The target was azo3459, a protein of the UPF0301 family from Azoarcus sp. Its binding site combined largely hydrophobic residues from strands and helices with loops rich in polar and charged side chains.

Target sequence: MDTGSANLTHHFLIAMPNMADPHFARTLTYIAEHSDQGALGLIINRPLDMTLETLFERVELPLEADGFAGQPVYFGGPVQTDRGFVLHRPAGDWHSTLRVNDDIALTSSRDILQSIGSSGEPQEVLISLGYAGWTAGQLEDELAQNAWLTVPADLGIIFDLPPEERLVAAMQKLGVDFAKLSEVAGHA

Starting nanobody: QVQLQESGGGLVQAGGSLRLSCAASGYTFFGYEMGWYRQAPGKEREFVAAIYMLSSTYYADSVKGRFTISRDNAKNTVYLQMNSLKPEDTAVYYCAAEDYGFYKSRTYWGQGTQVTVSS

This is the structural model for those sequences.
Amino acid sequence: MDTGSANLTHHFLIAMPNMADPHFARTLTYIAEHSDQGALGLIINRPLDMTLETLFERVELPLEADGFAGQPVYFGGPVQTDRGFVLHRPAGDWHSTLRVNDDIALTSSRDILQSIGSSGEPQEVLISLGYAGWTAGQLEDELAQNAWLTVPADLGIIFDLPPEERLVAAMQKLGVDFAKLSEVAGHA
Amino acid sequence: QVQLQESGGGLVQAGGSLRLSCAASGYTFFGYEMGWYRQAPGKEREFVAAIYMLSSTYYADSVKGRFTISRDNAKNTVYLQMNSLKPEDTAVYYCAAEDYGFYKSRTYWGQGTQVTVSS
């Protein structure tokens, strides 16, 4: 249930320059779910050294479909870094799938990896370890403190851009320069 | 080391309501699908309802509109509110935590709580 502010499901959070938490400095985070119980998101611009090929070896699944082996696994956030999540298009249905909307979903069950490895579906994936979590009211408080800028998510930023370009692209969709958003020094 | 303890079962008249609780200990956070299953005498255990992530819920067709799954994160507890109960809902109800992560899946079960719906 929304708090009376905008529901941020399917939005990006852009960390403001003075973000104190080192996990989130200079990050672009996709919000998969936002409700009165809190929020759940994935950082989408922090690749790990691990590739999908290595991930599939560790989970004991073959990766026979073309085009995936060199893709990086991402650091999705500091919570439960031993668990993986697949942000994917098309939405589809796997065992543990959260459908964000008609176009995109978040799946955490092994069956999606079996599908990726064998048939190559879903074709567009961002695979991460860990996630970003907010307790009830926490994201709203951080927004009130100007910790984040928000912008509606853009699937091209998630799936078509390299990770190092995603943050700047999201800022450009806001139409503002990050330096021009710097705080006005106090009231006189 | 997930441990689940159900409570709230009992005898209730048809048309009545009952609320089941499942207290979880160990690590029962967003990565687990929490759910309720039931087993009537002589039948296989069947899915009733599940909650995934913060508030994503799923229901068996036979209980949609009558049952509501919810969670209280502060108490680490999952609930099943059962309204408009029918004799066909009589069963042992089990809380389950399903770890369908990228490794092989594991399911943790509670011990069950009896629900009996009389005419």

Residues were numbered sequentially along each chain, without an antibody numbering scheme. At the start, the binder's CDR1 loop lay against target Leu40, Arg83 and Tyr131. CDR2 reached from target Glu33 to the stretch from Ser96 to Leu98, and CDR3 met target His95, Arg110 and a hydrophobic patch around Val86. All structures and effects described here were predicted by computation and judged at the interface, and none was measured. Each round altered the best design so far, called the reference.

## Round 1: Positions 33, 98 and 102

Changing the binder's glutamate 33 to serine, glutamate 98 to glutamine and phenylalanine 102 to glutamine decreased predicted affinity sharply. Both glutamates had hydrogen-bonded to target His95, and Phe102 had nestled among target Leu55, Phe85, Val86, Leu113 and Ile127. The variant could not be placed reliably on the target. A polar amide would suit that greasy patch poorly, but no single substitution could be blamed. The starting design remained the reference.

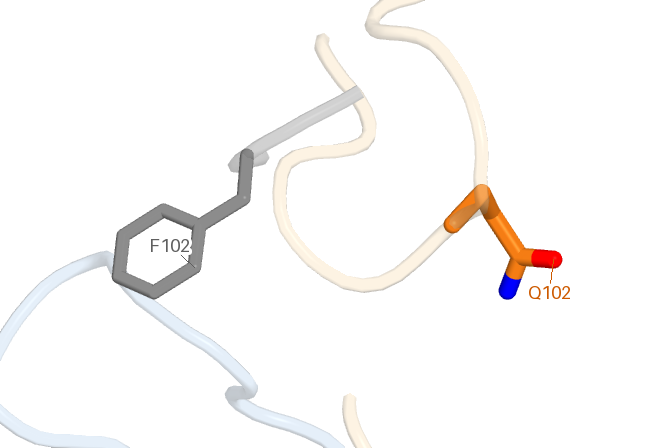
Phenylalanine 102 to glutamine, with the old binder overlaid on the new pose; close-ups show old side chains in gray, new ones in orange and any target residues in blue. Throughout, dashed lines are the polar contacts of just the one model drawn; a bond that most other predictions lack is treated as absent in the text.

## Round 2: Position 33

The substitution of binder glutamate 33 to arginine was predicted to be helpful and was kept. Glutamate had hydrogen-bonded to the side chain of target His95, whereas arginine bonded to its backbone. Arginine's long reach and donor groups probably suited a backbone carbonyl, a partner unavailable to a carboxylate.

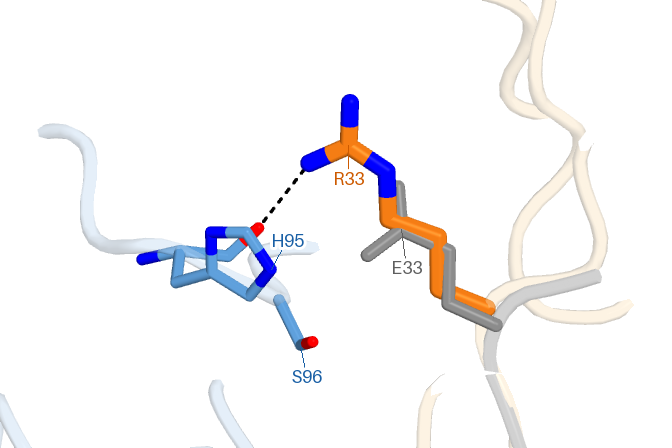
Glutamate 33 to arginine, beside target His95 and Ser96.

## Round 3: Position 54

The calculation disfavored leucine 54 to serine, and the reference stood. Leucine had rested against target Glu33, Gln37, Gly38 and Ala39, with its backbone bonded to Glu33. With serine the binder shifted, and that backbone paired with the backbone of target His95 instead. Binder Tyr27 moved against target Glu33, while CDR1 contacts with target Arg83 and Tyr131 were lost. A polar residue here may have made the original arrangement less secure.

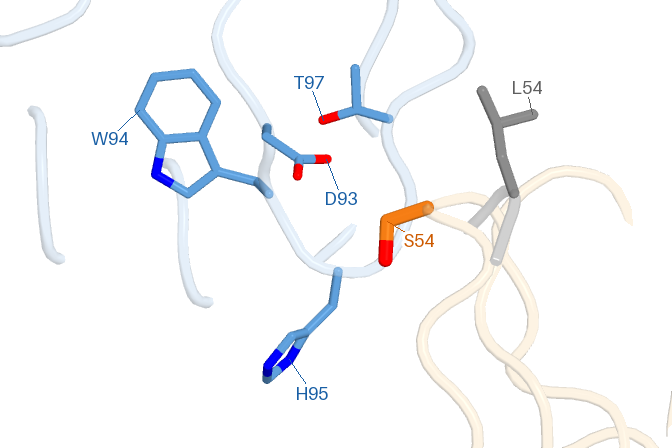
Leucine 54 to serine, with the old binder overlaid on the new pose, near target Asp93, Trp94, His95 and Thr97.

## Round 4: Position 33

Arginine 33 to glutamine in the binder was predicted to be harmless but no improvement, so arginine stayed. The bond to the backbone of target His95 gave way to hydrogen bonding and packing with target Ser96. Binder Tyr52 meanwhile lost its hold on Ser96, suggesting an even trade.

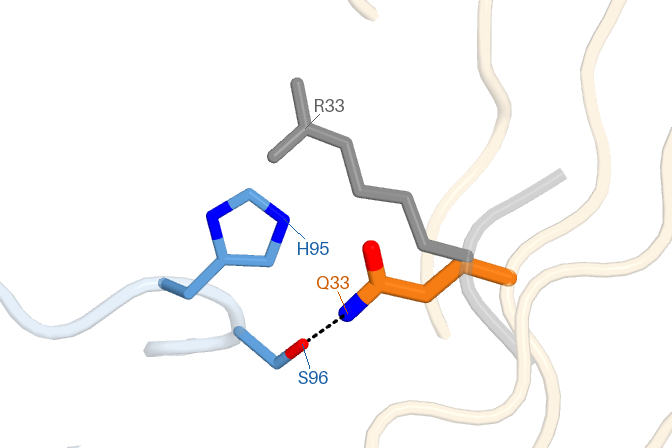
Arginine 33 to glutamine, with target His95 and Ser96.

## Round 5: Position 54

Predicted affinity decreased on changing leucine 54 to asparagine, and leucine was retained. The binder shifted again, carrying this residue away from target Glu33 to form hydrogen bonds with target Asp93 and the Trp94 backbone. As with serine, new polar contacts apparently failed to repay the disruption of CDR1 and CDR2.

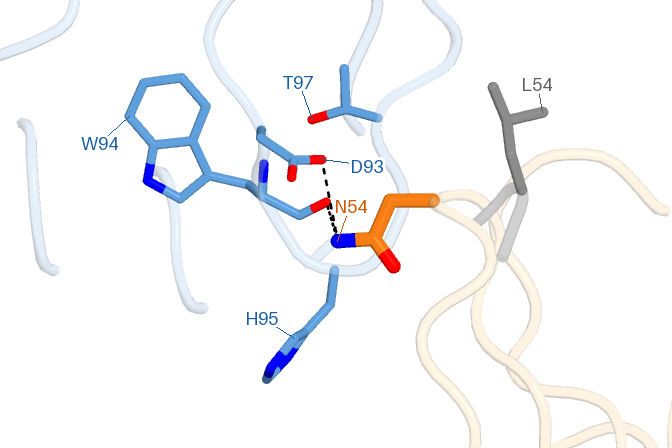
Leucine 54 to asparagine, with the old binder overlaid on the new pose, near target Asp93, Trp94, His95 and Thr97.

## Round 6: Positions 28, 52 and 102

Together, threonine 28 to isoleucine, tyrosine 52 to alanine and phenylalanine 102 to methionine were strongly disfavored by the calculation and were dropped. Thr28 had only grazed target Gln80, but Tyr52 had covered target Ser96 to Leu98, and Phe102 had occupied the hydrophobic patch. No trustworthy binding arrangement emerged. Removing both aromatic rings was a plausible cause, though their effects could not be separated.

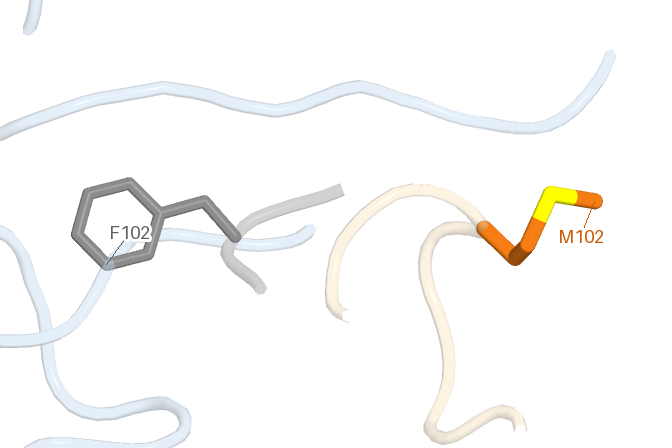
Phenylalanine 102 to methionine, with the old binder overlaid on the new pose.

## Round 7: Positions 52 and 58

Pairing tyrosine 52 to phenylalanine with tyrosine 58 to lysine left predicted affinity about the same, and the pair was not adopted. Phe52 still lay along target Ser96 to Leu98 but lacked the hydroxyl that had bonded to Ser108. Lys58 exchanged a bond to the target's Thr97 backbone for a salt bridge with Asp93 and bonds to the Trp94 and His95 backbones. Binder Tyr100 lost contacts with target His95 and Arg110, perhaps offsetting any gain.

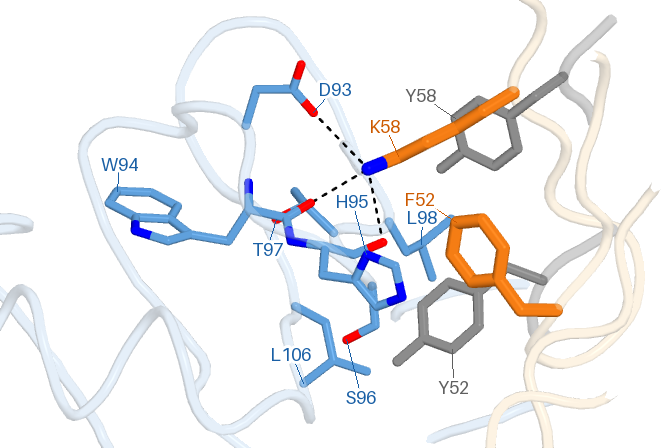
Tyrosine 52 to phenylalanine and tyrosine 58 to lysine, along target Asp93 to Leu98.

## Round 8: Positions 31 and 53

Glycine 31 to leucine and methionine 53 to leucine increased predicted affinity slightly, and both entered the reference. Gly31 had offered a backbone hydrogen bond to target Arg83, whereas Leu31 laid a side chain against target Gln80, Arg83, Phe85 and Tyr131. Leu53 preserved methionine's contacts with target Leu40 and Leu98 but no longer reached Phe85. Additional buried nonpolar surface may have supplied the pair's small benefit.

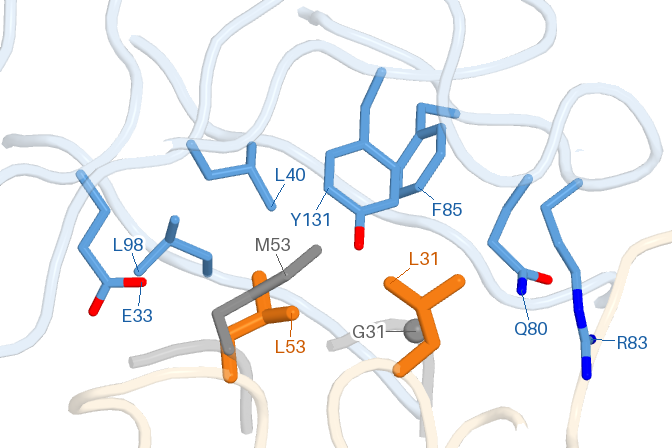
Glycine 31 to leucine and methionine 53 to leucine, among target Leu40, Arg83, Phe85, Leu98 and Tyr131.

## Round 9: Position 52

Made alone, tyrosine 52 to phenylalanine was favored by the calculation and carried forward. The ring stayed against target Ser96 and Thr97, and the hydrogen bond to target Ser108 disappeared, so the contacts did not explain the gain. Possibly the hydroxyl had cost more to strip of water than its bond returned.

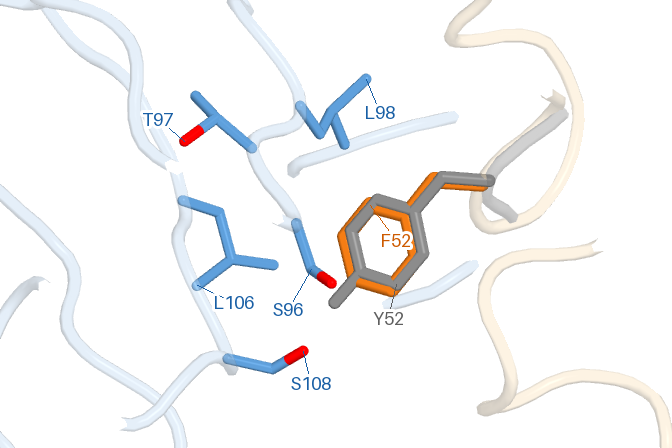
Tyrosine 52 to phenylalanine, with target Ser96, Thr97, Leu98, Leu106 and Ser108.

## Round 10: Position 100

Trimming tyrosine 100 to alanine was predicted to be harmful, and the reference was unchanged. The main-chain hydrogen bond with target Arg110 survived, but packing against target His95 vanished. Binder Phe30, Leu31 and Leu53 also lost hydrophobic contacts. The position seemed to need a side chain long enough to lie against His95.

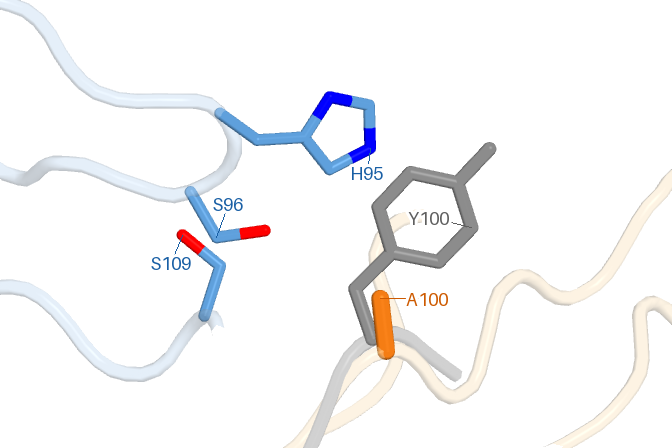
Tyrosine 100 to alanine, beside target His95, Ser96 and Ser109.

## Round 11: Positions 54 and 101

With leucine 54 to alanine and glycine 101 to serine, predicted affinity increased, giving a new reference. Ala54 shed leucine's packing against target Glu33 but preserved the backbone bond to it, and binder framework residue Asn73 gained a backbone bond to target Gln37. Ser101, like glycine, only brushed target Arg83, Ser108 and Arg110. A small nonpolar residue at 54 may have allowed a closer fit, or serine may have stiffened CDR3; neither was tested alone.

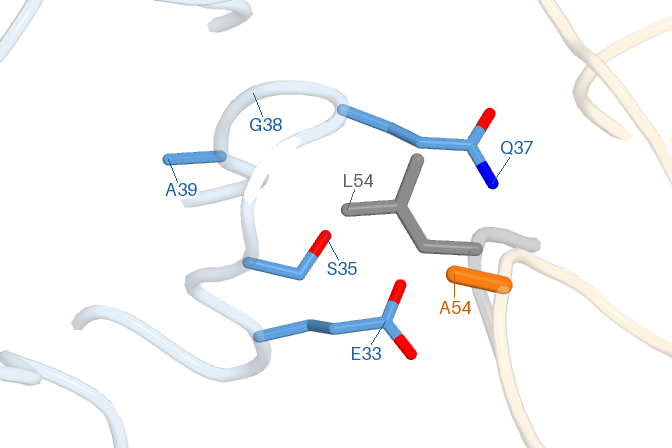
Leucine 54 to alanine, with target Glu33, Ser35, Gln37, Gly38 and Ala39.

## Round 12: Position 58

Tyrosine 58 to lysine, now on its own, was predicted to be helpful and joined the reference. The bond to the target's Thr97 backbone was replaced by a salt bridge with Asp93 and a bond to the Trp94 backbone. Charge complementarity was the likely benefit. The substitutions that had been neutral together in round 7 had thus each helped in a later background.

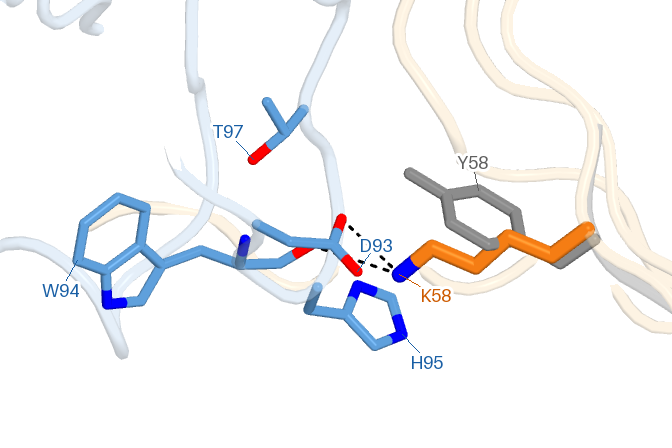
Tyrosine 58 to lysine, near target Asp93, Trp94, His95 and Thr97.

## Round 13: Position 103

The calculation was indifferent to tyrosine 103 to phenylalanine, so tyrosine remained. Both rings touched target Val59. Phenylalanine also reached target Leu55 and Leu129, but its backbone no longer bonded to target Arg110. The extra packing and the lost bond may have cancelled.

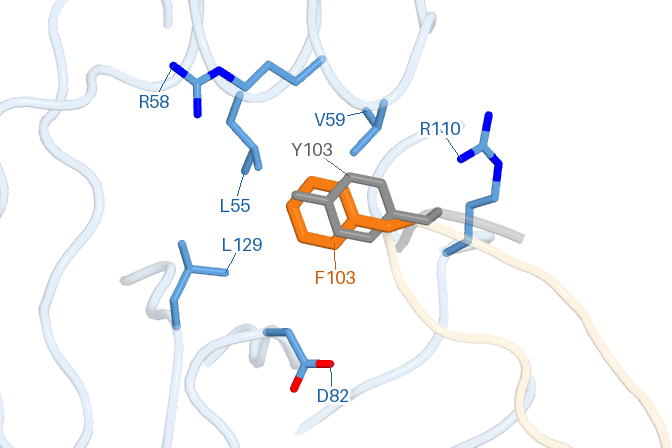
Tyrosine 103 to phenylalanine, among target Leu55, Val59, Arg110 and Leu129.

## Round 14: Positions 100 and 102

Combining tyrosine 100 to aspartate with phenylalanine 102 to tyrosine decreased predicted affinity, and neither was kept. Asp100 bonded to the backbone of target Arg110 but, like alanine, lost contact with His95. Tyr102 stayed in the hydrophobic patch and added hydrogen bonds to the backbones of target Phe85 and Ser128. The lost packing, the cost of burying polar groups, or both could have outweighed the new bonds.

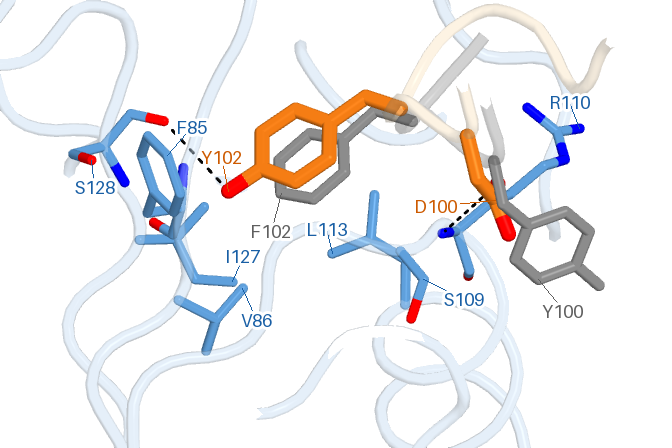
Tyrosine 100 to aspartate and phenylalanine 102 to tyrosine, with target Phe85, Val86, Ser109, Arg110 and Ser128.

## Round 15: Positions 32, 55 and 100

The binder substitutions tyrosine 32 to alanine, serine 55 to threonine and tyrosine 100 to lysine were jointly favored by the calculation, and all were adopted. Tyr32 had scarcely reached target Arg83, and alanine made no lasting contact. Thr55 retained serine's hydrogen bonds to target Glu33 and added packing, presumably through its methyl group. Lys100 lay against target His95 and Ser109 as tyrosine had, and formed a main-chain bond with Arg110. Binder Arg33 and Lys58 lost bonds to the target backbone, and the net gain could not be assigned to any one substitution.

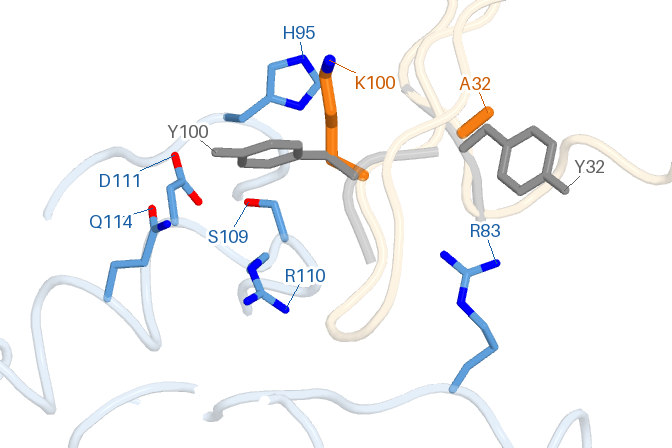
Tyrosine 100 to lysine and tyrosine 32 to alanine, with target Arg83, His95, Ser109 and Arg110.

## Round 16: Position 53

Leucine 53 to histidine was predicted to be very harmful and was discarded. Leucine had bridged target Leu40 and Leu98. Histidine still touched Leu40 but left Leu98 for target Glu33. Its polar ring was probably a poor match for a hydrophobic surface that had accepted both methionine and leucine.

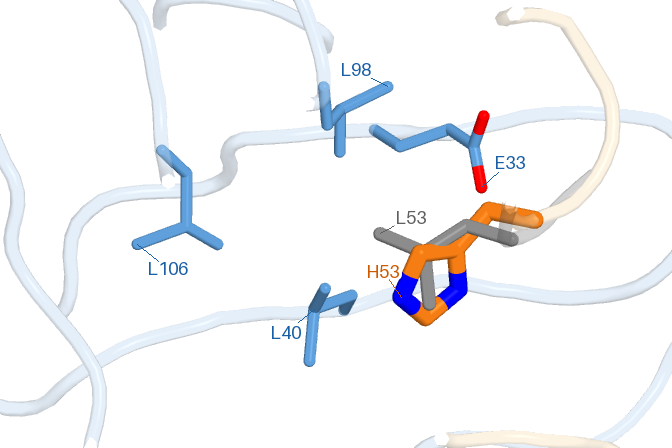
Leucine 53 to histidine, among target Glu33, Leu40, Leu98 and Leu106.

## The resulting design

The best design was the reference from round 15, with predicted affinity far above that of the start. It carried Leu31, Ala32 and Arg33 in CDR1; Phe52, Leu53, Ala54, Thr55 and Lys58 in CDR2; and Lys100 and Ser101 in CDR3.

Final nanobody: QVQLQESGGGLVQAGGSLRLSCAASGYTFFLARMGWYRQAPGKEREFVAAIFLATSTKYADSVKGRFTISRDNAKNTVYLQMNSLKPEDTAVYYCAAEDKSFYKSRTYWGQGTQVTVSS

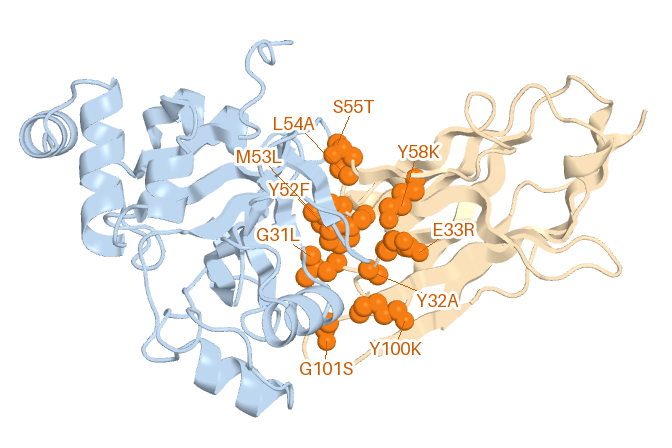
The whole final complex, with the target in pale blue, the binder in pale orange and side chains that differ from the start as orange spheres.

The predictions favored a binder with a nonpolar center. Phe102 occupied the patch formed by target Leu55, Phe85, Val86 and Leu113, and every design replacing it fared worse, although always alongside other substitutions. Binder Leu53 spanned target Leu40 and Leu98, Phe30 and Leu31 covered target Tyr131, and phenylalanine was preferred to tyrosine at binder position 52.

Around that center, the favored design matched the target's polar groups: Lys58 to target Asp93, Asp99 to target Arg83, and Thr55 and the Ala54 backbone to target Glu33. Long side chains suited the region around target His95, with arginine or glutamine at binder position 33 and lysine or tyrosine at 100. The predictions argued against polar residues at binder positions 53 and 54, short ones at 100, and hydrogen bonds gained at the price of displacing the binder.